# Antibody recognition of a DUF4926 domain-containing protein

The antibody Fv in this study covers a patch of strands and loops on a DUF4926 domain-containing protein from Bacillota. Hydrophobic and acidic side chains lie side by side there, joined by the target's C-terminal tail. All structures and outcomes here are computed predictions, and real binding may differ.

Target sequence: MKFKEFDTVKILANFTDDGVYEGEIGTILLAYTEPSEAYEIEVNNEDGTQKAQIVALPDQLELLRSSASIQSDVPDI

Starting design: VH: EVQLQQSGAELVRPGASVKLSCTASGFTFTKYFMHWVKQRPEQGLEWIGRIFILRGLTRYAPKFQDKATITADTSSNTAYLQLSSLTSEDTAVYYCTREKRGHRGLLAYWGQGTTLTVSS VL: DIQMTQTTSSLSASLGDRVTISCRASQDIGGLLNWYQQKPDGTVKLLIYYTNKLQSGVPSRFSGSGSGTDYSLTISNLEQEDIATYFCQQYKKYPLTFGGGTKVEIK

The predicted pose of the binder on its target:
Amino acid sequence: MKFKEFDTVKILANFTDDGVYEGEIGTILLAYTEPSEAYEIEVNNEDGTQKAQIVALPDQLELLRSSASIQSDVPDI
Amino acid sequence: EVQLQQSGAELVRPGASVKLSCTASGFTFTKYFMHWVKQRPEQGLEWIGRIFILRGLTRYAPKFQDKATITADTSSNTAYLQLSSLTSEDTAVYYCTREKRGHRGLLAYWGQGTTLTVSS
Amino acid sequence: DIQMTQTTSSLSASLGDRVTISCRASQDIGGLLNWYQQKPDGTVKLLIYYTNKLQSGVPSRFSGSGSGTDYSLTISNLEQEDIATYFCQQYKKYPLTFGGGTKVEIK
Repeated sequence: MKFKEFDTVKILANFTDDGVYEGEIGTILLAYTEPSEAYEIEVNNEDGTQKAQIVALPDQLELLRSSASIQSDVPDI
Repeated sequence: EVQLQQSGAELVRPGASVKLSCTASGFTFTKYFMHWVKQRPEQGLEWIGRIFILRGLTRYAPKFQDKATITADTSSNTAYLQLSSLTSEDTAVYYCTREKRGHRGLLAYWGQGTTLTVSS
Repeated sequence: DIQMTQTTSSLSASLGDRVTISCRASQDIGGLLNWYQQKPDGTVKLLIYYTNKLQSGVPSRFSGSGSGTDYSLTISNLEQEDIATYFCQQYKKYPLTFGGGTKVEIK
């Protein structure tokens, strides 16, 4: 996986239907492995309210800041 | 083991509201989307919406946007579905369900369902 | 919204039969399709995801196939415990949507 949960990322593509454009900043909420690598991204307005939730591919994102939290908690099934 | 324990059956009058609960165990509650699904005998299964528990972020099917409110309480590992302005169309079984890790929209674990009857 | 259609609402088959349940999407869903089993007591479990991948613990007599808009679930050797209703569900886009279900009974 190219990114981790709660990484801060720069959006590198337009998600016009969601009102999210290249250059905006988001936070990774979840990483998907199936059917292929993808990421659930939260994009917020300046006031901290949610603007959008988008699903982005690895090549549509650039890492800005790695999360301080670590890879895994107690194992889930 | 992943378990989703839902609250008991409800009998309510039209126009009232109800809050159904789903208590989770066997996994880190905050790391997942929890979903709610409605089932009526003639209508099959309908997806109501989801919540990302850590951030309280919700998404609803358009049909349920003004009917349902999904919340969660991380201190009790419980997700809630509140239904407002009840009508006979809300009579159904309601399921909570959790996504499979790493799979968007894959509803792998299901609660036992809660029967709601809206009766005059 | 993507509509999911299971035109057969119920079917009867004998123990040991090969049973095939069909599901059609109103638009191409790229294989992003799951199958669920609901037992008569209301218990729901995931059987198959991404068209043809078996969920852990699901017997190998269950299989899935399809592409584009047309998908199917096959039970190769029907057993008593397979009496249930089977739902397809797409996860290409929100809202998530289900087929109307196909009830399988043993004759």

HC and LC mark the antibody's heavy and light chains, numbered sequentially along each chain. At the start, HC CDR2 lies across the target's strands, HC CDR3 runs along the loop at target T33 and E34, and the LC touches target P35. Each mutant is made from, and compared with, the working design, the best so far.

## HC R104I

HC R104, in CDR3, rests against target Y32 and V55. With isoleucine there, the mutant ranks far lower. It cannot be placed reliably on the target, so its contacts are unknown; a short, branched side chain may be a poor substitute for arginine.

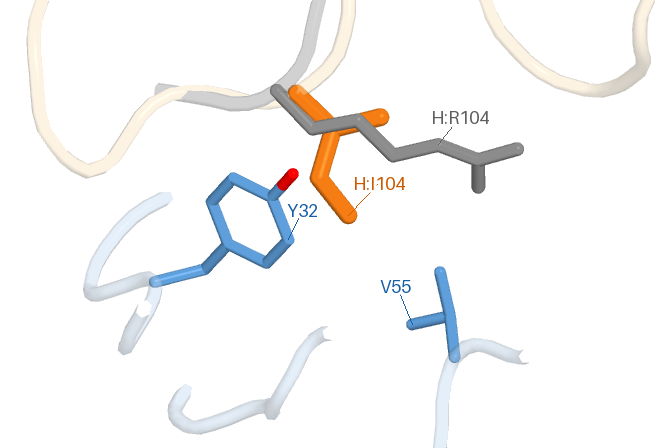
HC R104I beside target Y32 and V55, with the old side chain gray, the new one orange and target residues blue. Each close-up shows one of several predicted models, with close polar atoms joined by dashes; the discussion ignores those that don't recur across predictions.

## HC G102Y

HC G102, also in CDR3, forms backbone hydrogen bonds with target T33 and E34. Tyrosine ranks higher and enters the working design. The backbone pairing survives and the new residue leans on target T33, although HC Y109 loses its hydrogen bond to the tail. The added contact surface probably helps.

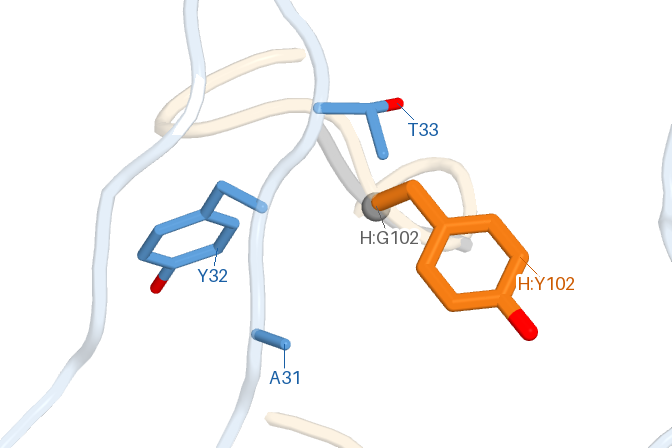
HC G102Y beside target A31, Y32 and T33.

## HC K31R/E99Q

HC K31 in CDR1 only grazes target E5 and L30, as HC E99 in CDR3 does target Y32. The pair ranks higher and is carried forward. HC R31 forms a salt bridge with target E5, hydrogen-bonds to Q71 and touches V74, while HC Q99 hydrogen-bonds to target Y32. Removing a negative charge may also suit this acidic surface, but neither substitution can be credited alone.

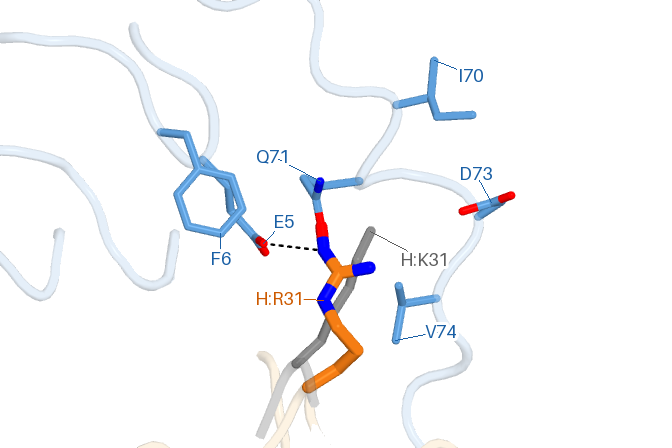
HC K31R among target E5, F6, Q71 and V74.

## HC T58S/R104K

HC T58 in CDR2 bonds through its backbone to target Q50 and Q53. HC R104 lies on target Y32 and V55 and now pairs with the E34 backbone. This mutant ranks lower. Serine preserves its bonds, whereas lysine keeps the packing but loses the backbone pairing, and HC Y102 loses a bond to target T33. Lysine is thus the likelier cause.

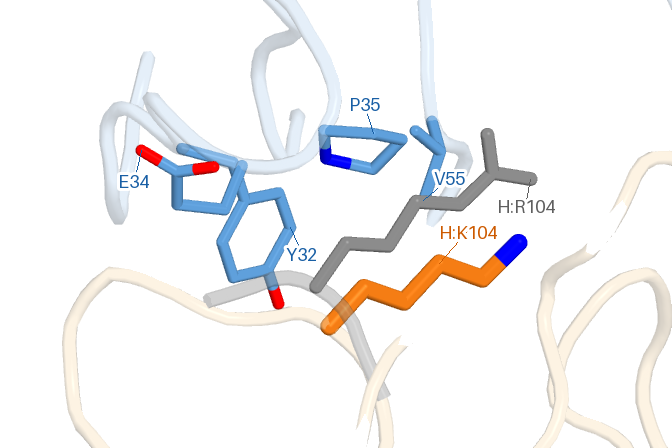
HC R104K near target Y32, E34 and V55.

## HC R31L/R101L

HC R31 and CDR3's HC R101 both form salt bridges with target E5 and touch V74; the latter also reaches target L30 and D76. The double leucine mutant ranks far lower. No dependable complex emerges, plausibly because leucine cannot balance the charge of target E5.

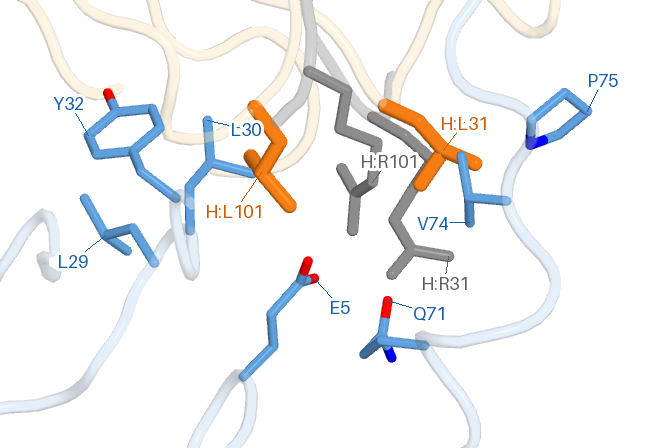
HC R31L/R101L, laid onto the earlier design's pose, near target E5, L30 and V74.

## HC R55Y/Y109G

HC R55 in CDR2 forms a salt bridge with target E42, and HC Y109 in CDR3 touches target I77. The ranking is about level, so the working design stays. HC Y55 settles against target F6, while glycine makes no lasting contact. Either the old contacts matter little or the new packing offsets their loss.

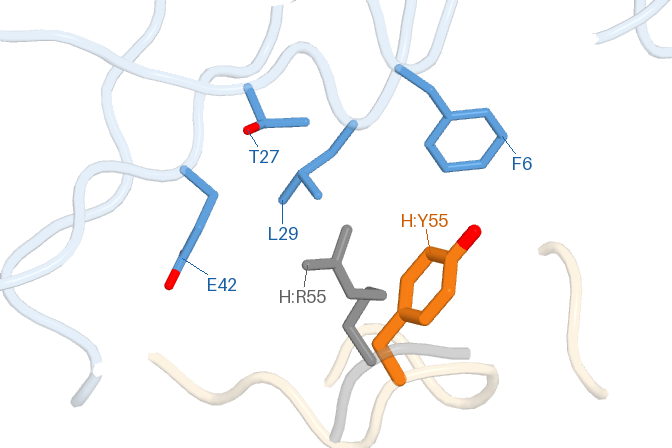
HC R55Y near target F6, L29 and E42.

## HC F33Y/LC Y50I

HC F33 in CDR1 presses on target L30 and E40, and LC Y50 in CDR2 on target P35. Together the substitutions rank far lower. Both retain their packing, and HC Y33 adds a hydrogen bond to target Q53, so local contacts do not explain the drop. Losses elsewhere may contribute: HC L57 leaves target L29, and LC K93 loses a salt bridge with target D17.

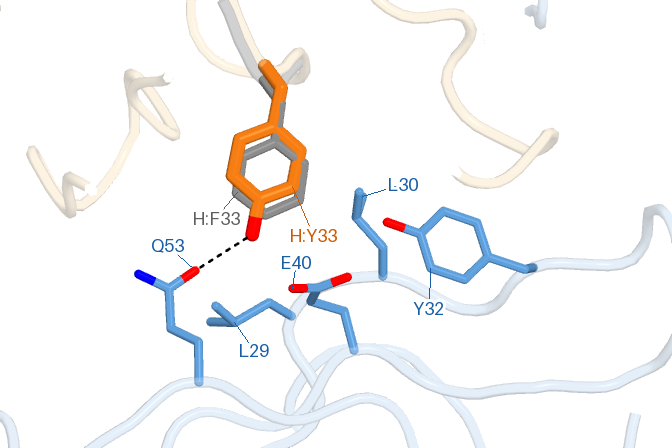
HC F33Y among target L30, E40 and Q53.

## HC Y102N/R104I

Besides its backbone pairing, HC Y102 now touches target D76 and bonds to the backbone of Q71 and V74. HC R104 covers target Y32 and V55. The mutant ranks lower. Asparagine trades the bonds to target Q71 and V74 for others to A31 and D76, and isoleucine keeps only target Y32. Both smaller side chains probably fill the site less well.

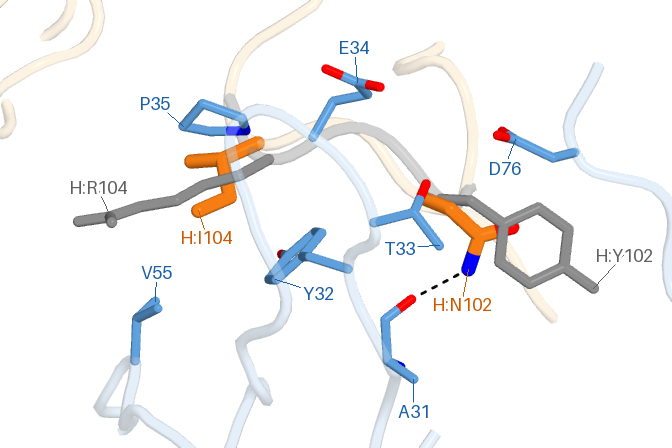
HC Y102N/R104I near target A31, Y32, V55 and D76.

## HC T58L/R59M

In CDR2, the HC T58 backbone bonds to target Q50 and Q53, while HC R59 forms a salt bridge with target D18 and bonds to the Q53 backbone. The rank hardly moves, and neither substitution is kept. Leucine retains the backbone bonds, and methionine rests on target Q53. The salt bridge appears replaceable.

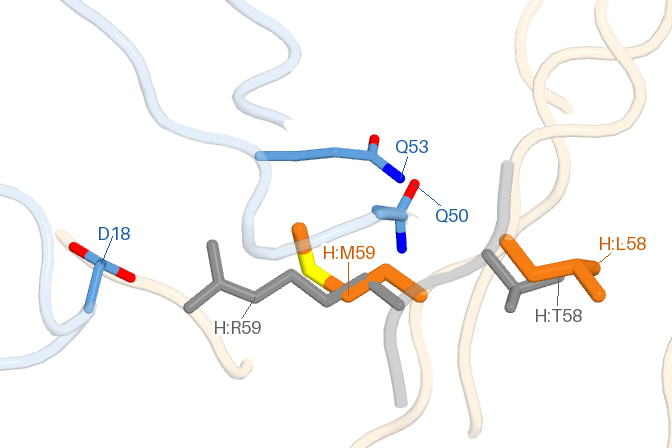
HC T58L/R59M beside target D18, Q50 and Q53.

## HC R101P/Y102G

HC R101 engages target E5, L30 and the tail, and HC Y102 links the target's T33 loop to that tail. Replacing both gives a lower rank. Proline finds no stable partner, and glycine keeps just the backbone pairing with target T33 and E34. Neighboring HC K100 and H103 also release target D76, suggesting that CDR3 holds the tail less well.

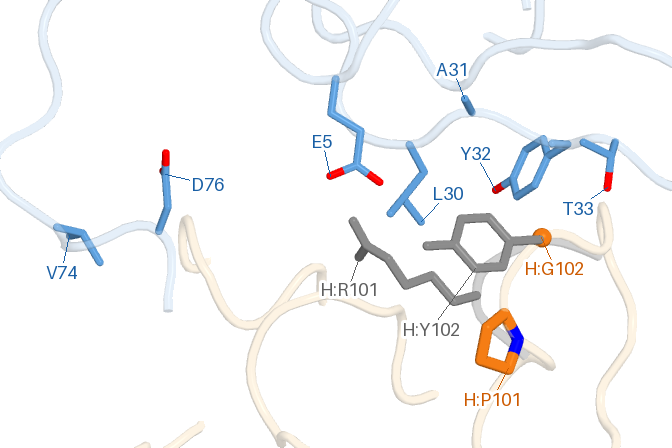
HC R101P/Y102G near target E5, T33, V74 and D76.

## HC K100R

HC K100 in CDR3 lies against target D76. Arginine ranks about the same and is not adopted. It does form a salt bridge with that aspartate, but lysine already supplies a positive charge nearby, which may leave little to gain.

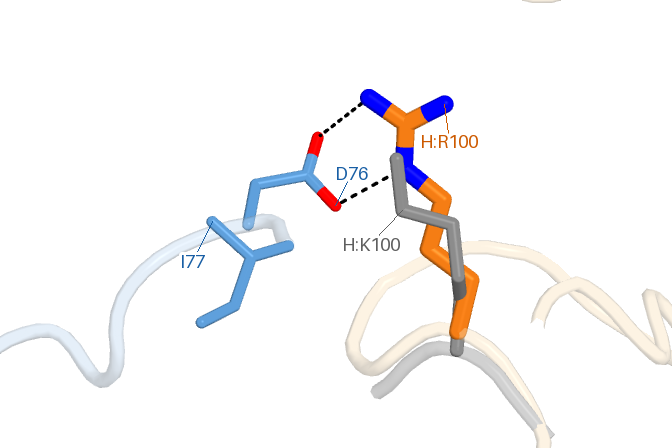
HC K100R beside target D76 and I77.

## HC R55P/Y102N

HC R55 pairs with target E42, and HC Y102 contacts target T33, E34, Q71, V74 and D76. This combination ranks lower. Proline has no persistent contact, and adjacent HC L54 leaves target F6. Asparagine again gains bonds to target A31 and D76 but misses Q71 and V74. Losing the ring may be the cost, though proline could also distort CDR2.

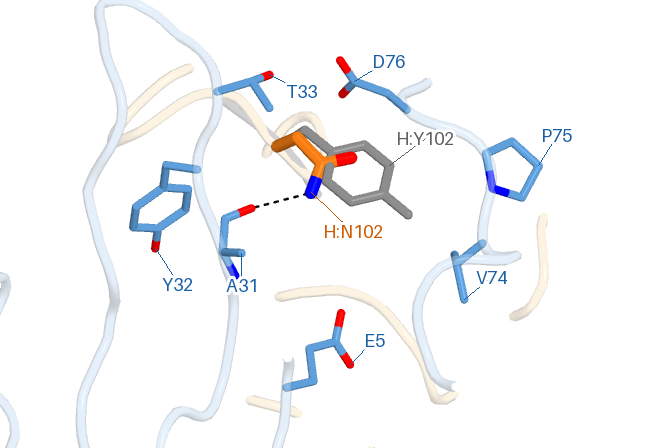
HC Y102N among target A31, T33, V74 and D76.

## HC R59T/R101G

HC R59 and HC R101 form salt bridges with target D18 and E5, respectively. The mutant ranks far lower, and its position on the target is uncertain. Since HC R59 was replaced earlier without evident cost, suspicion falls on HC R101G, which removes both charge and packing.

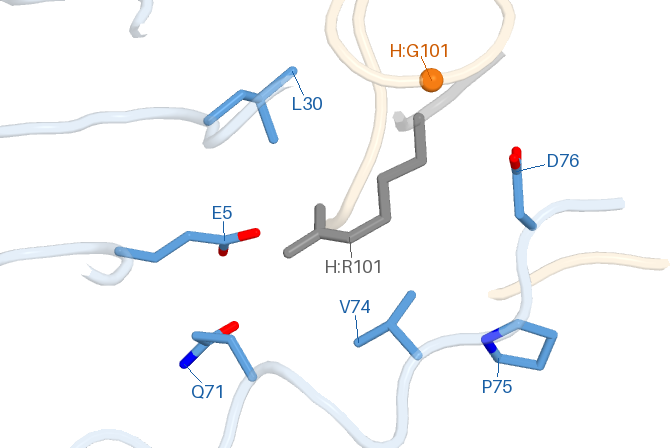
HC R101G, laid onto the earlier design's pose, near target E5, L30 and D76.

## HC R104Y

HC R104 spans target Y32 and V55 and pairs with the E34 backbone. Tyrosine ranks lower. It keeps all these contacts and adds target P35, so the contacts offer no explanation. Arginine's combination of charge, length and flexibility may be what suits this site.

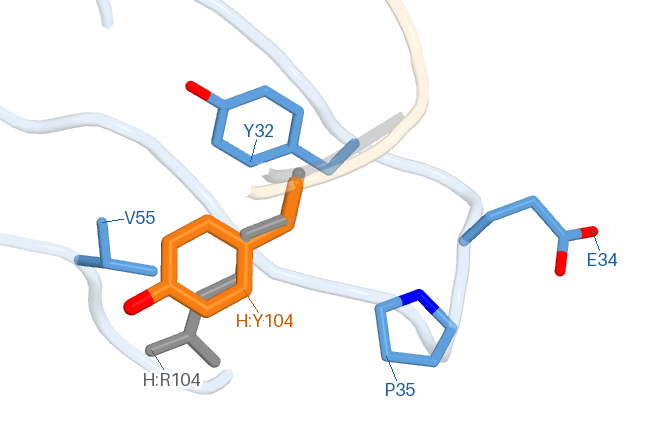
HC R104Y against target Y32, E34, P35 and V55.

## HC R50Y

HC R50 in CDR2 makes a salt bridge with target E40 and a hydrogen bond with Q53. This single substitution ranks far lower. Tyrosine hydrogen-bonds to both but supplies no charge. HC F52 also loses target L30, and HC T58 its backbone bonds, suggesting that the ring disturbs CDR2 as well as breaking the ion pair.

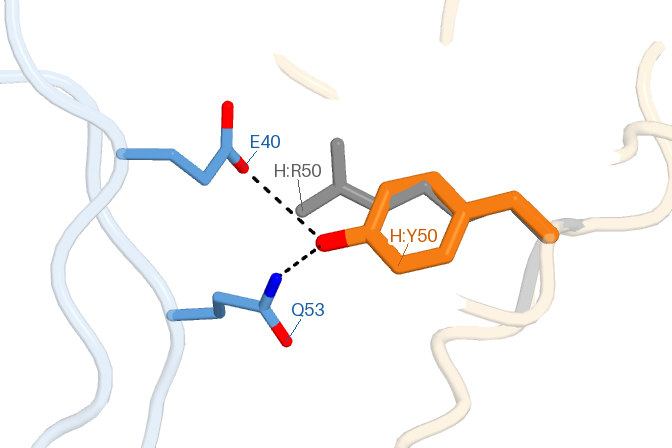
HC R50Y beside target E40 and Q53.

## HC Y32V/R55S

HC Y32 in CDR1 bonds to the backbone of target P75, and HC R55 pairs with target E42. The ranking is essentially unchanged, leaving the working design in place. Neither new residue holds a contact, though HC F52 gains one with target F6. Once more, the salt bridge to target E42 seems dispensable.

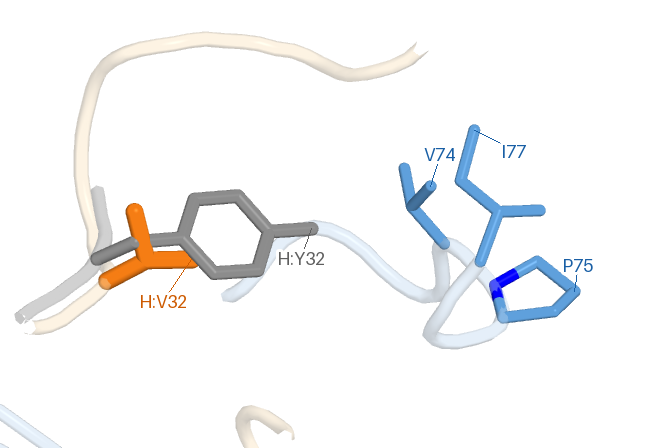
HC Y32V near target V74, P75 and I77.

## HC G26V/Y102W

HC G26 in CDR1 just brushes target I77, while HC Y102 sits between the target's T33 loop and tail. The mutant ranks far higher and becomes the working design. Valine remains marginal to the interface. Tryptophan keeps the backbone pairing and the contact with target D76, but lacks tyrosine's bonds to Q71 and V74. Its broader ring may fit better, yet the contacts do not account for so large a gain, and neither substitution is tested alone.

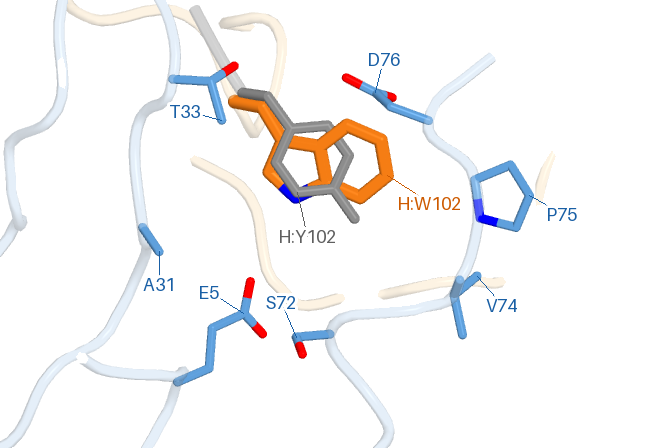
HC Y102W among target A31, T33, V74 and D76.

## The final design and what this target wants

The best design carries HC G26V/K31R/E99Q/G102W and ranks far higher than the start.

Final sequence: VH: EVQLQQSGAELVRPGASVKLSCTASVFTFTRYFMHWVKQRPEQGLEWIGRIFILRGLTRYAPKFQDKATITADTSSNTAYLQLSSLTSEDTAVYYCTRQKRWHRGLLAYWGQGTTLTVSS VL: DIQMTQTTSSLSASLGDRVTISCRASQDIGGLLNWYQQKPDGTVKLLIYYTNKLQSGVPSRFSGSGSGTDYSLTISNLEQEDIATYFCQQYKKYPLTFGGGTKVEIK

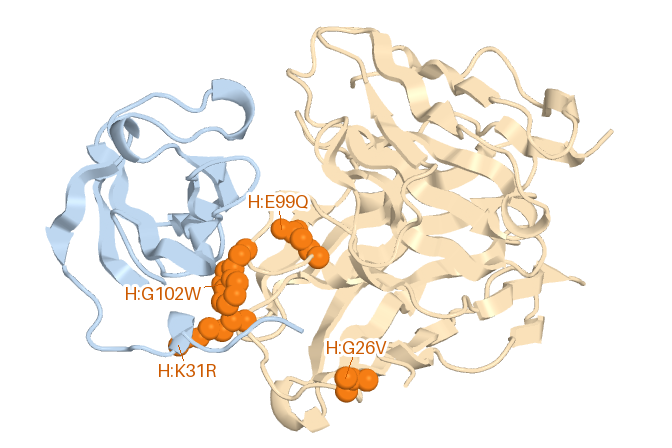
The whole final complex, with the target pale blue, the binder pale orange and side chains that differ from the start as orange spheres.

The predictions favor arginine at particular sites: HC 50 facing target E40, HC 31 and 101 facing target E5, and HC 104 across target Y32 and V55. Single substitutions support HC 50 and 104, while the evidence for HC 31 and 101 comes from pairs. They also favor a large aromatic at HC 102, with its backbone paired to target T33 and E34. Glutamine at HC 99 and valine at HC 26 belong to favorable pairs, with their own shares unknown.

Hydrophobic HC F33, F52 and L57 cover the patch at target L29 and L30, and LC L32 and Y50 cover target P35. HC 32, 55, 58, 59, 100 and 109 each tolerate at least one substitution, so some salt bridges evidently add little to predicted binding.

The predictions argue against replacing HC R50, R101 or R104, shrinking HC 102, or combining HC F33Y with LC Y50I. Even a conservative exchange, or one that adds a contact, can rank lower on this surface.